The target is L-rhamnose mutarotase from Microbacteriaceae.

Target sequence: MNRFCYTFELLPGTIALYEQEHEQVWPGVVDAMRAAGIQDYSLFRRGHTVIAWGQSTRPLDEAFAELDADPANRRWSAYIRRLMHDPLDENGELLFAPEIWRMP

Starting nanobody (VHH), numbered sequentially like the target: QVQLVESGGGLVQPGGSLRLSCAASGFTFSTADMAWFRQAPGKEREGVSWLFLVESRITYVDSVKDRFTISRHNANNTVYLQMNMLKPEDTAIYYCAAIRLVPKRRGDDFVYYWGQGTQVTVSS

Predicted starting complex, target first:
């Protein structure tokens, strides 16, 4: 299993809509995530900071490349990023956080 | 220079209706998402409704759904918010917002521009 974590900030005043939209994520998005091998994906929020955590049965670069190419995920991402502040780095990558410690 | 001028606020009794208008200028109106936000005393500004260009999607926060209707009229560069069945909890300054895409090297960012606001007061 390849574990991952990334973060992003919600724009001011968008928290309610962001959480509301995740009550029913657009059709095909979950299927695309499963096809990319993603499991146990969770979103956590503290204030305007959102933390995404999950794991994949596949190498993460392959999993996220496939996910980024999926039409359903692309439509959803284009939409939901309108609620975010700078969710990608200068290379267009998600703001992944390295795992610095793991309990044995 | 982006300018957004809200109007149509006022005092209204619970259960009443108001229609807010937002006159937009200084940008190509058809290229921006448009939204209404509100700020009640002592609270953070919160989004109420959006007109997103992507998928032509119109959204409302649950607290106003089925009571408020956002619309745009491109011929006069105006966004409206029809507010029905108003409640004391709707008392706030209402702000029009334009959300403009800012291209970045490897992606897009979105920047919000604000009007000055119009007061809506719902009380007996």
């Amino acid at each position: 299993m390849n574990r991952f974590c990334y973060t992003f900030e919600l724009l001011p005043g968008t928290i309610a809509l962001y959480e509301q939209e995740h009550e029913q994520v657009w059709p095909g998005v979950v299927d695309a995530m499963r096809a990319a091998g993603i499991q146990d994906y969770s979103l956590f929020r503290r204030g305007h900071t959102v933390i995404a955590w999950g794991q994949s049965t596949r190498p993460l670069d392959e999993a996220f490349a496939e996910l980024d190419a999926d039409p359903a995920n692309r439509r959803w991402s284009a939409y939901i990023r309108r609620l975010m502040h700078d969710p990608l780095d200068e290379n267009g990558e998600l703001l992944f956080a390295p795992e610095i410690w793991r309990m044995p | 220079q982006v300018q957004l001028v809200e109007s149509g606020g006022g005092l209204v009794q619970p259960g009443g209706s108001l229609r807010l208008s937002c006159a937009a200028s200084g940008f190509t109106f058809s290229t921006a998402d448009m939204a209404w936000f509100r700020q009640a005393p002592g609270k953070e500004r919160e989004g109420v409704s959006w007109l997103f260009l992507v998928e032509s999607r119109i959204t409302y926060v649950d607290s106003v759904k089925d009571r408020f209707t956002i619309s745009r009229h491109n011929a006069n560069n105006t966004v409206y918010l029809q507010m029905n069945m108003l409640k004391p909890e709707d008392t706030a300054i209402y702000y029009c917002a334009a959300i403009r895409l800012v291209p970045k090297r490897r992606g897009d960012d979105f920047v919000y521009y604000w009007g000055q606001g119009t007061q809506v007061t719902v009380s007996s």

All structures and binding effects here are computed predictions, not experimental measurements.

## Candidate 1: D33W and F52Y

For the binder mutations D33W in CDR1 and F52Y in CDR2, the predicted binding verdict is strongly unfavorable. Tryptophan rests against target Y79 and R82 but cannot keep aspartate's salt bridge to R82. Position 52 loses its hold on target L17, Y79, R82 and L83, and the binder shifts. The starting design remains the incumbent, the best so far.

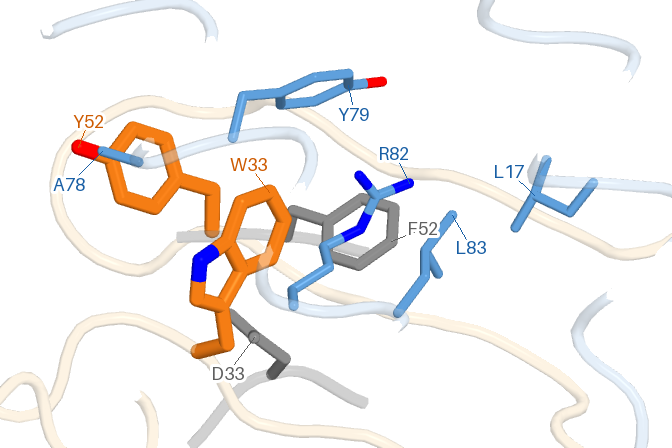
D33W and F52Y near target L17, Y79, R82 and L83, with old side chains gray, new ones orange and target residues blue. Here and below, any dashes link polar atoms that lie close in one sampled model; the text goes by what most predictions agree on, which may be fewer bonds.

## Candidate 2: F52V and Y112V

With F52V and the CDR3 mutation Y112V in place, the binder is predicted to fall far short of the incumbent. V52 meets target Y79 and R82 but, probably for lack of reach, misses L17 and L83. Position 112 still touches target L11, though its share of the loss is unknown.

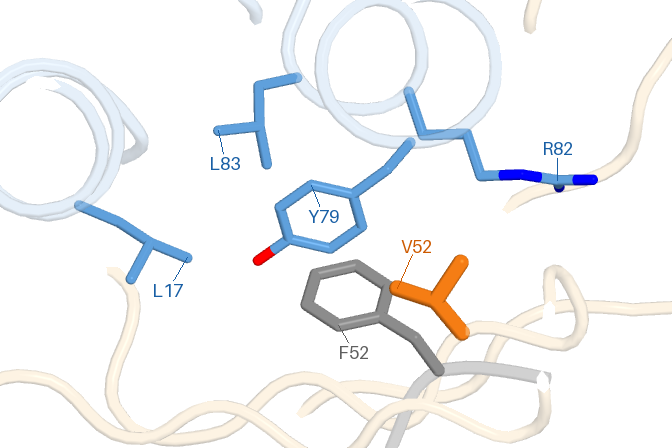
F52V beside target L17, Y79, R82 and L83.

## Candidate 3: F52Y

The F52Y variant looks like a worse binder than the incumbent in the prediction. Adding just a hydroxyl preserves contact with target Y79 and R82 but forfeits L17 and L83, and binder V54 and E55 also lose packing. A polar group seems poorly suited to this leucine-lined patch.

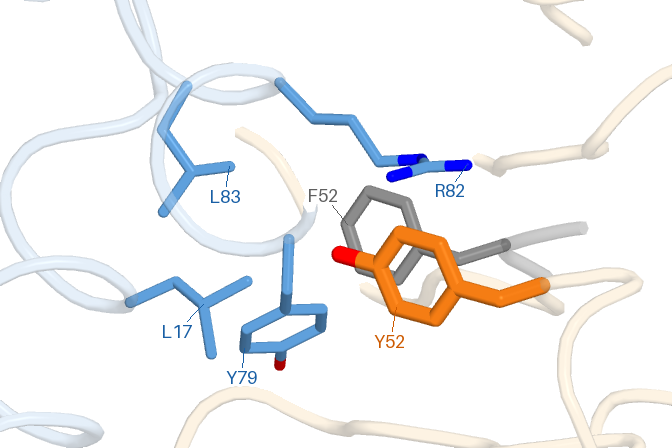
F52Y among target L17, Y79, R82 and L83.

## Candidate 4: R105G and F110Y

Consider R105G and F110Y, both in CDR3. They leave predicted binding about the same. Position 105 only grazes target E90 in either form. Y110 keeps phenylalanine's packing against target R82, adds a hydrogen bond to it and reaches R81. These extra contacts bring no evident advantage, so the incumbent stays.

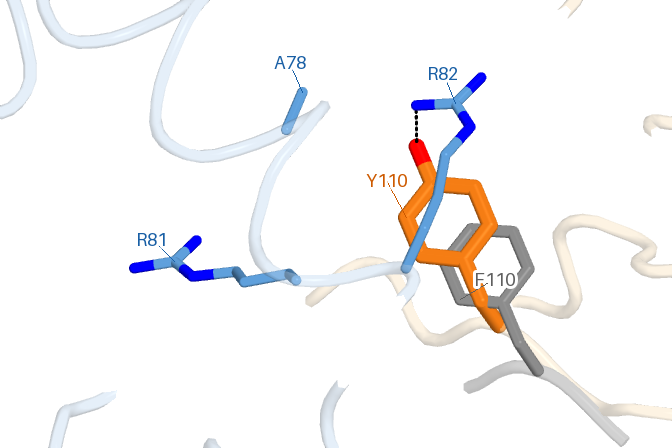
F110Y with target A78, R81 and R82.

## Candidate 5: T59F and R105Y

For T59F in CDR2 together with R105Y, the computed verdict is unfavorable. F59 touches target L17 as threonine does, while Y105 finds no stable partner. Nearby, binder framework residue D62 loses its packing and backbone hydrogen bond to target Q20, which may contribute to the decline.

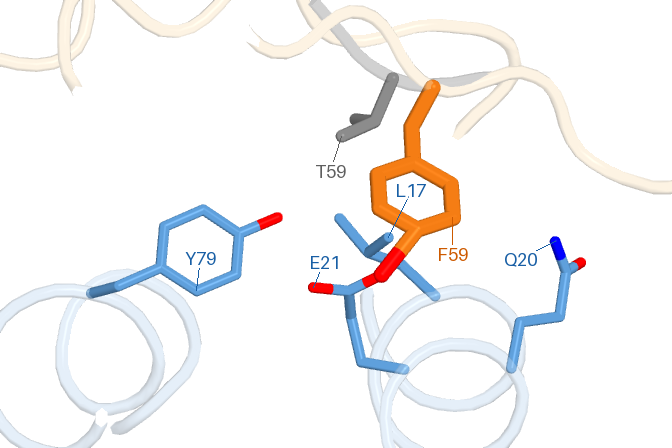
T59F near target L17, Q20, E21 and Y79.

## Candidate 6: T59I

With T59I alone, the binder is expected to underperform the incumbent. Contact with target L17 persists, but binder D62 again loses the same contacts with target Q20. Stiff added bulk at 59, whether a ring or a larger branched group, may dislodge the neighboring segment.

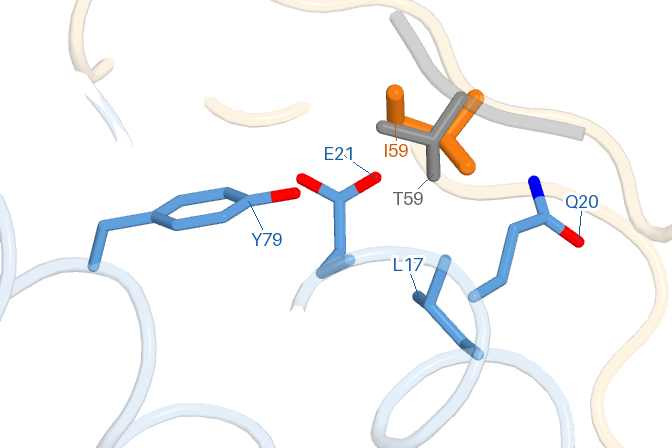
T59I near target L17, Q20, E21 and Y79.

## Candidate 7: T59M and D109S

The T59M and D109S variant is modelled as neither better nor worse than the incumbent, which stays. Methionine lies against target L17 without costing binder D62 its contacts, perhaps because it is flexible. In CDR3, S109 removes a negative charge near target D86 but hardly touches that residue. The two effects could be small or could cancel.

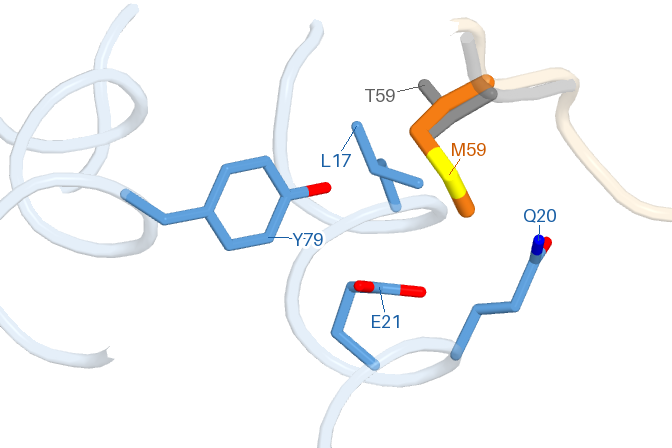
T59M near target L17, Q20, E21 and Y79.

## Candidate 8: F52N and F110Y

Take F52N with F110Y. The pair hurts predicted binding badly. Asparagine contacts target Y79 and hydrogen-bonds to its backbone but gives up L17, R82 and L83, while position 110 stays against target R82. The polar bond appears to be a poor exchange for broad nonpolar packing.

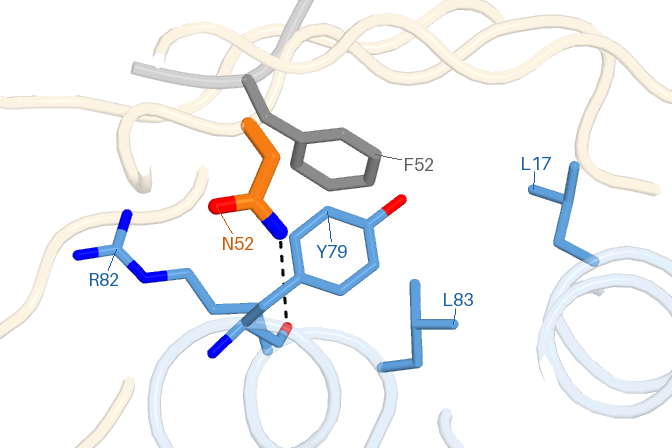
F52N beside target L17, Y79, R82 and L83.

## Candidate 9: V54I and R105G

For V54I in CDR2 with R105G, the predicted verdict is favorable. Isoleucine keeps valine's contacts with target Y79 and R82 and extends to A78 on the same helix, and binder E55 gains a salt bridge to target R75. Position 105 still only brushes target E90. Fuller helix packing is a plausible cause, although neither mutation is tested alone. Both pass into the new incumbent.

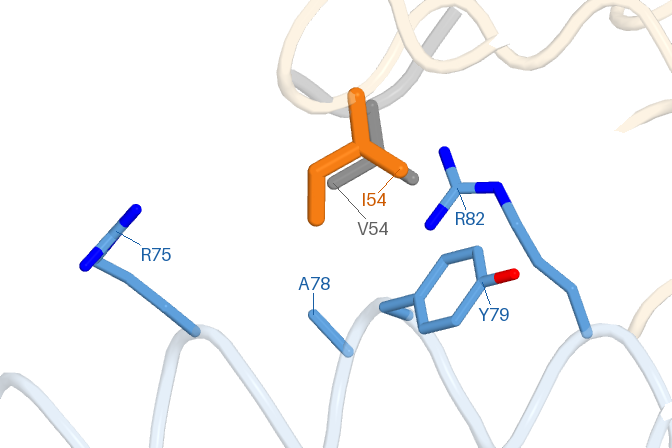
V54I alongside target R75, A78, Y79 and R82.

## Candidate 10: I54D and Y112P

With I54D and Y112P in place, the binder is predicted to trail the incumbent by a wide margin. Aspartate trades packing on target A78, Y79 and R82 for a salt bridge to R82. Proline still touches target L11 but loses tyrosine's hydrogen bond to the R82 backbone. Either loss could matter.

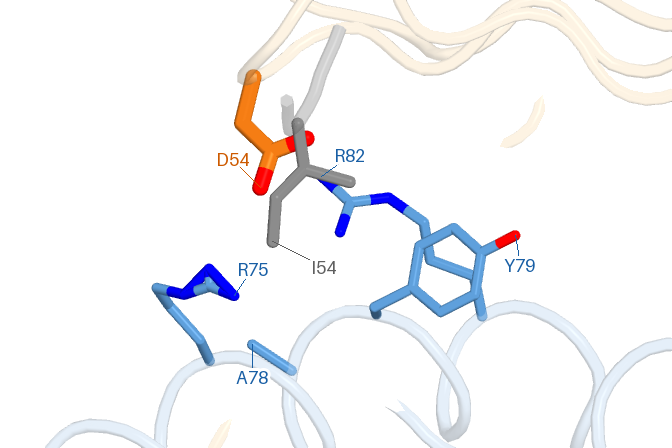
I54D alongside target R75, A78, Y79 and R82.

## Candidate 11: F52I and E55W

The F52I and E55W variant is modelled as a worse binder than the incumbent. In CDR2, W55 keeps contact with target W26 and spreads over R75, A78, Y79 and R82, giving up the R75 salt bridge. Binder I54 loses its helix contacts, possibly crowded out, and I52 misses target L17 and L83.

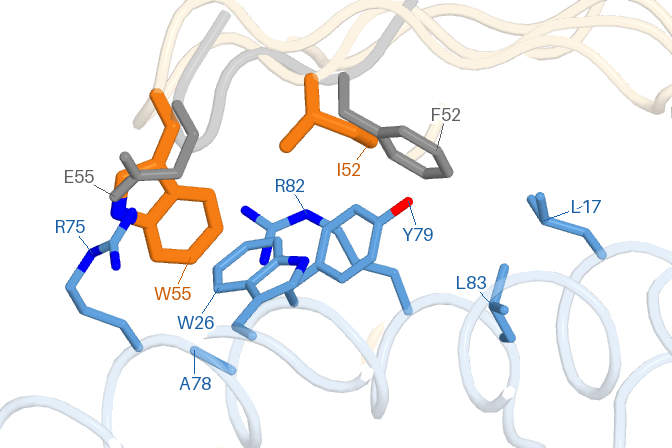
F52I and E55W with target L17, W26, R75, Y79, R82 and L83.

## Candidate 12: G107H

Now consider G107H in CDR3. It helps predicted binding. Glycine merely skims target L88 and G92, whereas histidine settles against L88, E90 and G92 and hydrogen-bonds to the D89 backbone. A ring able both to pack and to hydrogen-bond apparently suits this loop, outweighing a lost salt bridge between binder R106 and target E93. This candidate becomes the incumbent.

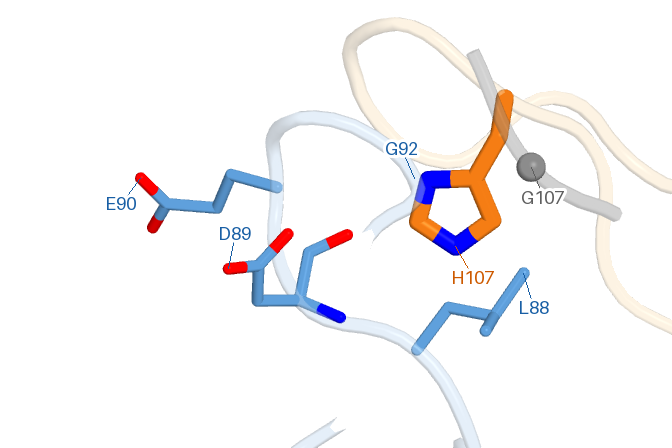
G107H at target L88, D89, E90 and G92.

## Candidate 13: D33V

For D33V, the computed binding verdict is strongly unfavorable. Valine still touches target R82 but cannot pair with its charge. Binder F52 also loses target L17, and binder I54 loses target A78 and Y79. Although binder E55 picks up a salt bridge to R82, the one from position 33 seems important for seating the interface.

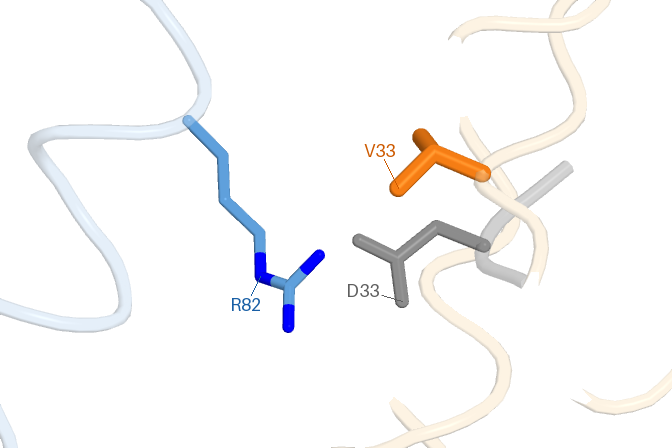
D33V next to target R82.

## Candidate 14: W50R and R57S

With the CDR2 mutations W50R and R57S in place, predicted binding falls far below the incumbent's. In the incumbent, W50 covers target L17 and L83, while R57 forms a salt bridge with target E21, lies against W26 and Y79, and hydrogen-bonds to Y79. The variant cannot be placed reliably on the target, so its contacts offer no explanation.

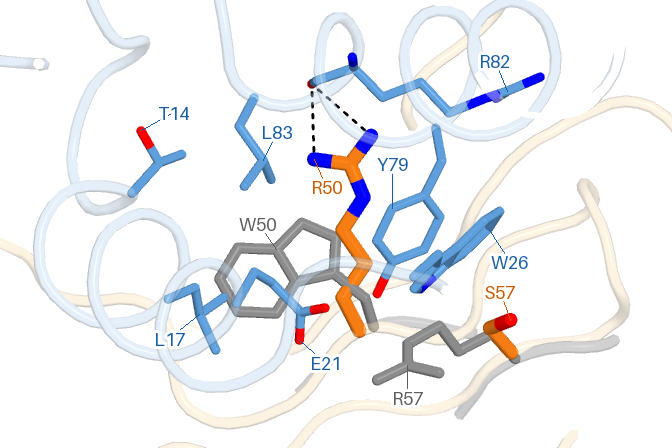
W50R and R57S with target L17, E21, W26, Y79 and L83.

## Candidate 15: K104R

The K104R variant looks level with the incumbent in predicted binding and is not kept. The incumbent's CDR3 lysine scarcely reaches target D86, whereas arginine rests against it and forms a salt bridge. The cost of shedding water from the charges may offset their attraction.

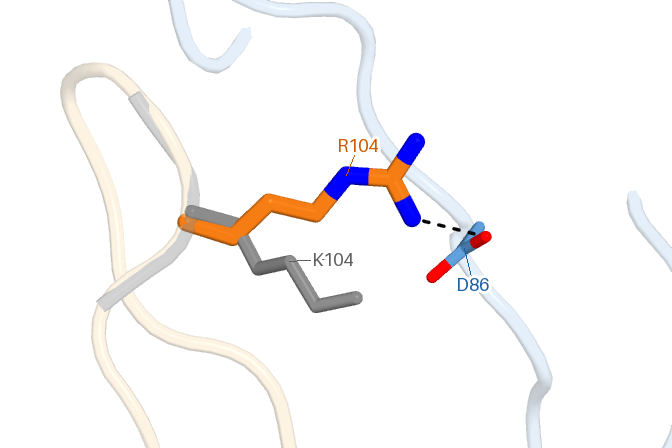
K104R next to target D86.

## Candidate 16: K104R and D109T

Take K104R with D109T. Together they make little difference to predicted binding. Arginine again pairs with target D86, and threonine replaces a like charge near D86 with a hydrogen bond to it. The contacts do not explain why this brings no gain, and the incumbent stands.

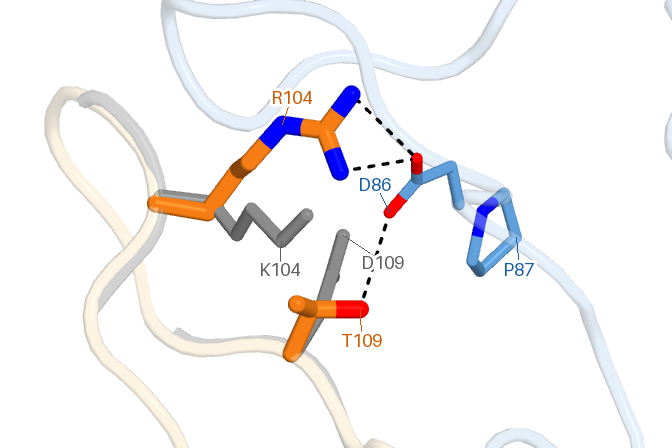
K104R and D109T near target D86 and P87.

## What the target wants from a binder

The best design overall is candidate 12, which carries V54I, R105G and G107H. It has a confidently modelled interface and is predicted to bind better than the start.

Final sequence: QVQLVESGGGLVQPGGSLRLSCAASGFTFSTADMAWFRQAPGKEREGVSWLFLIESRITYVDSVKDRFTISRHNANNTVYLQMNMLKPEDTAIYYCAAIRLVPKGRHDDFVYYWGQGTQVTVSS

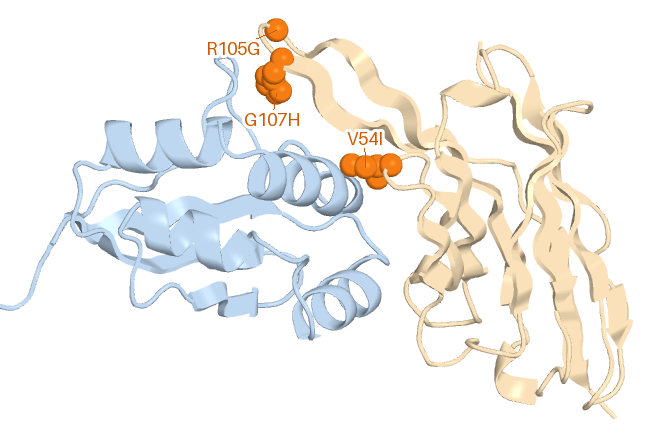
The final complex, with the target pale blue, the binder pale orange and side chains that differ from the start as orange spheres.

The predictions favor a binder that grips the target's helical surface around L17, Y79 and R82. On the binder, this means aspartate at 33 to pair with target R82, phenylalanine at 52, and probably an aliphatic residue such as isoleucine at 54. Binder W50 and R57 supply aromatic packing and a salt bridge and appear worth keeping, though they are tested only together. Histidine at 107 extends the interface onto the target loop from L88 to G92.

The predictions disfavor removing the charge at binder position 33, every tested variant that replaces F52, and stiff added bulk at 59. New contacts from binder positions 104, 109 and 110 bring no clear predicted benefit, and candidates that trade established nonpolar packing for a polar contact fare poorly.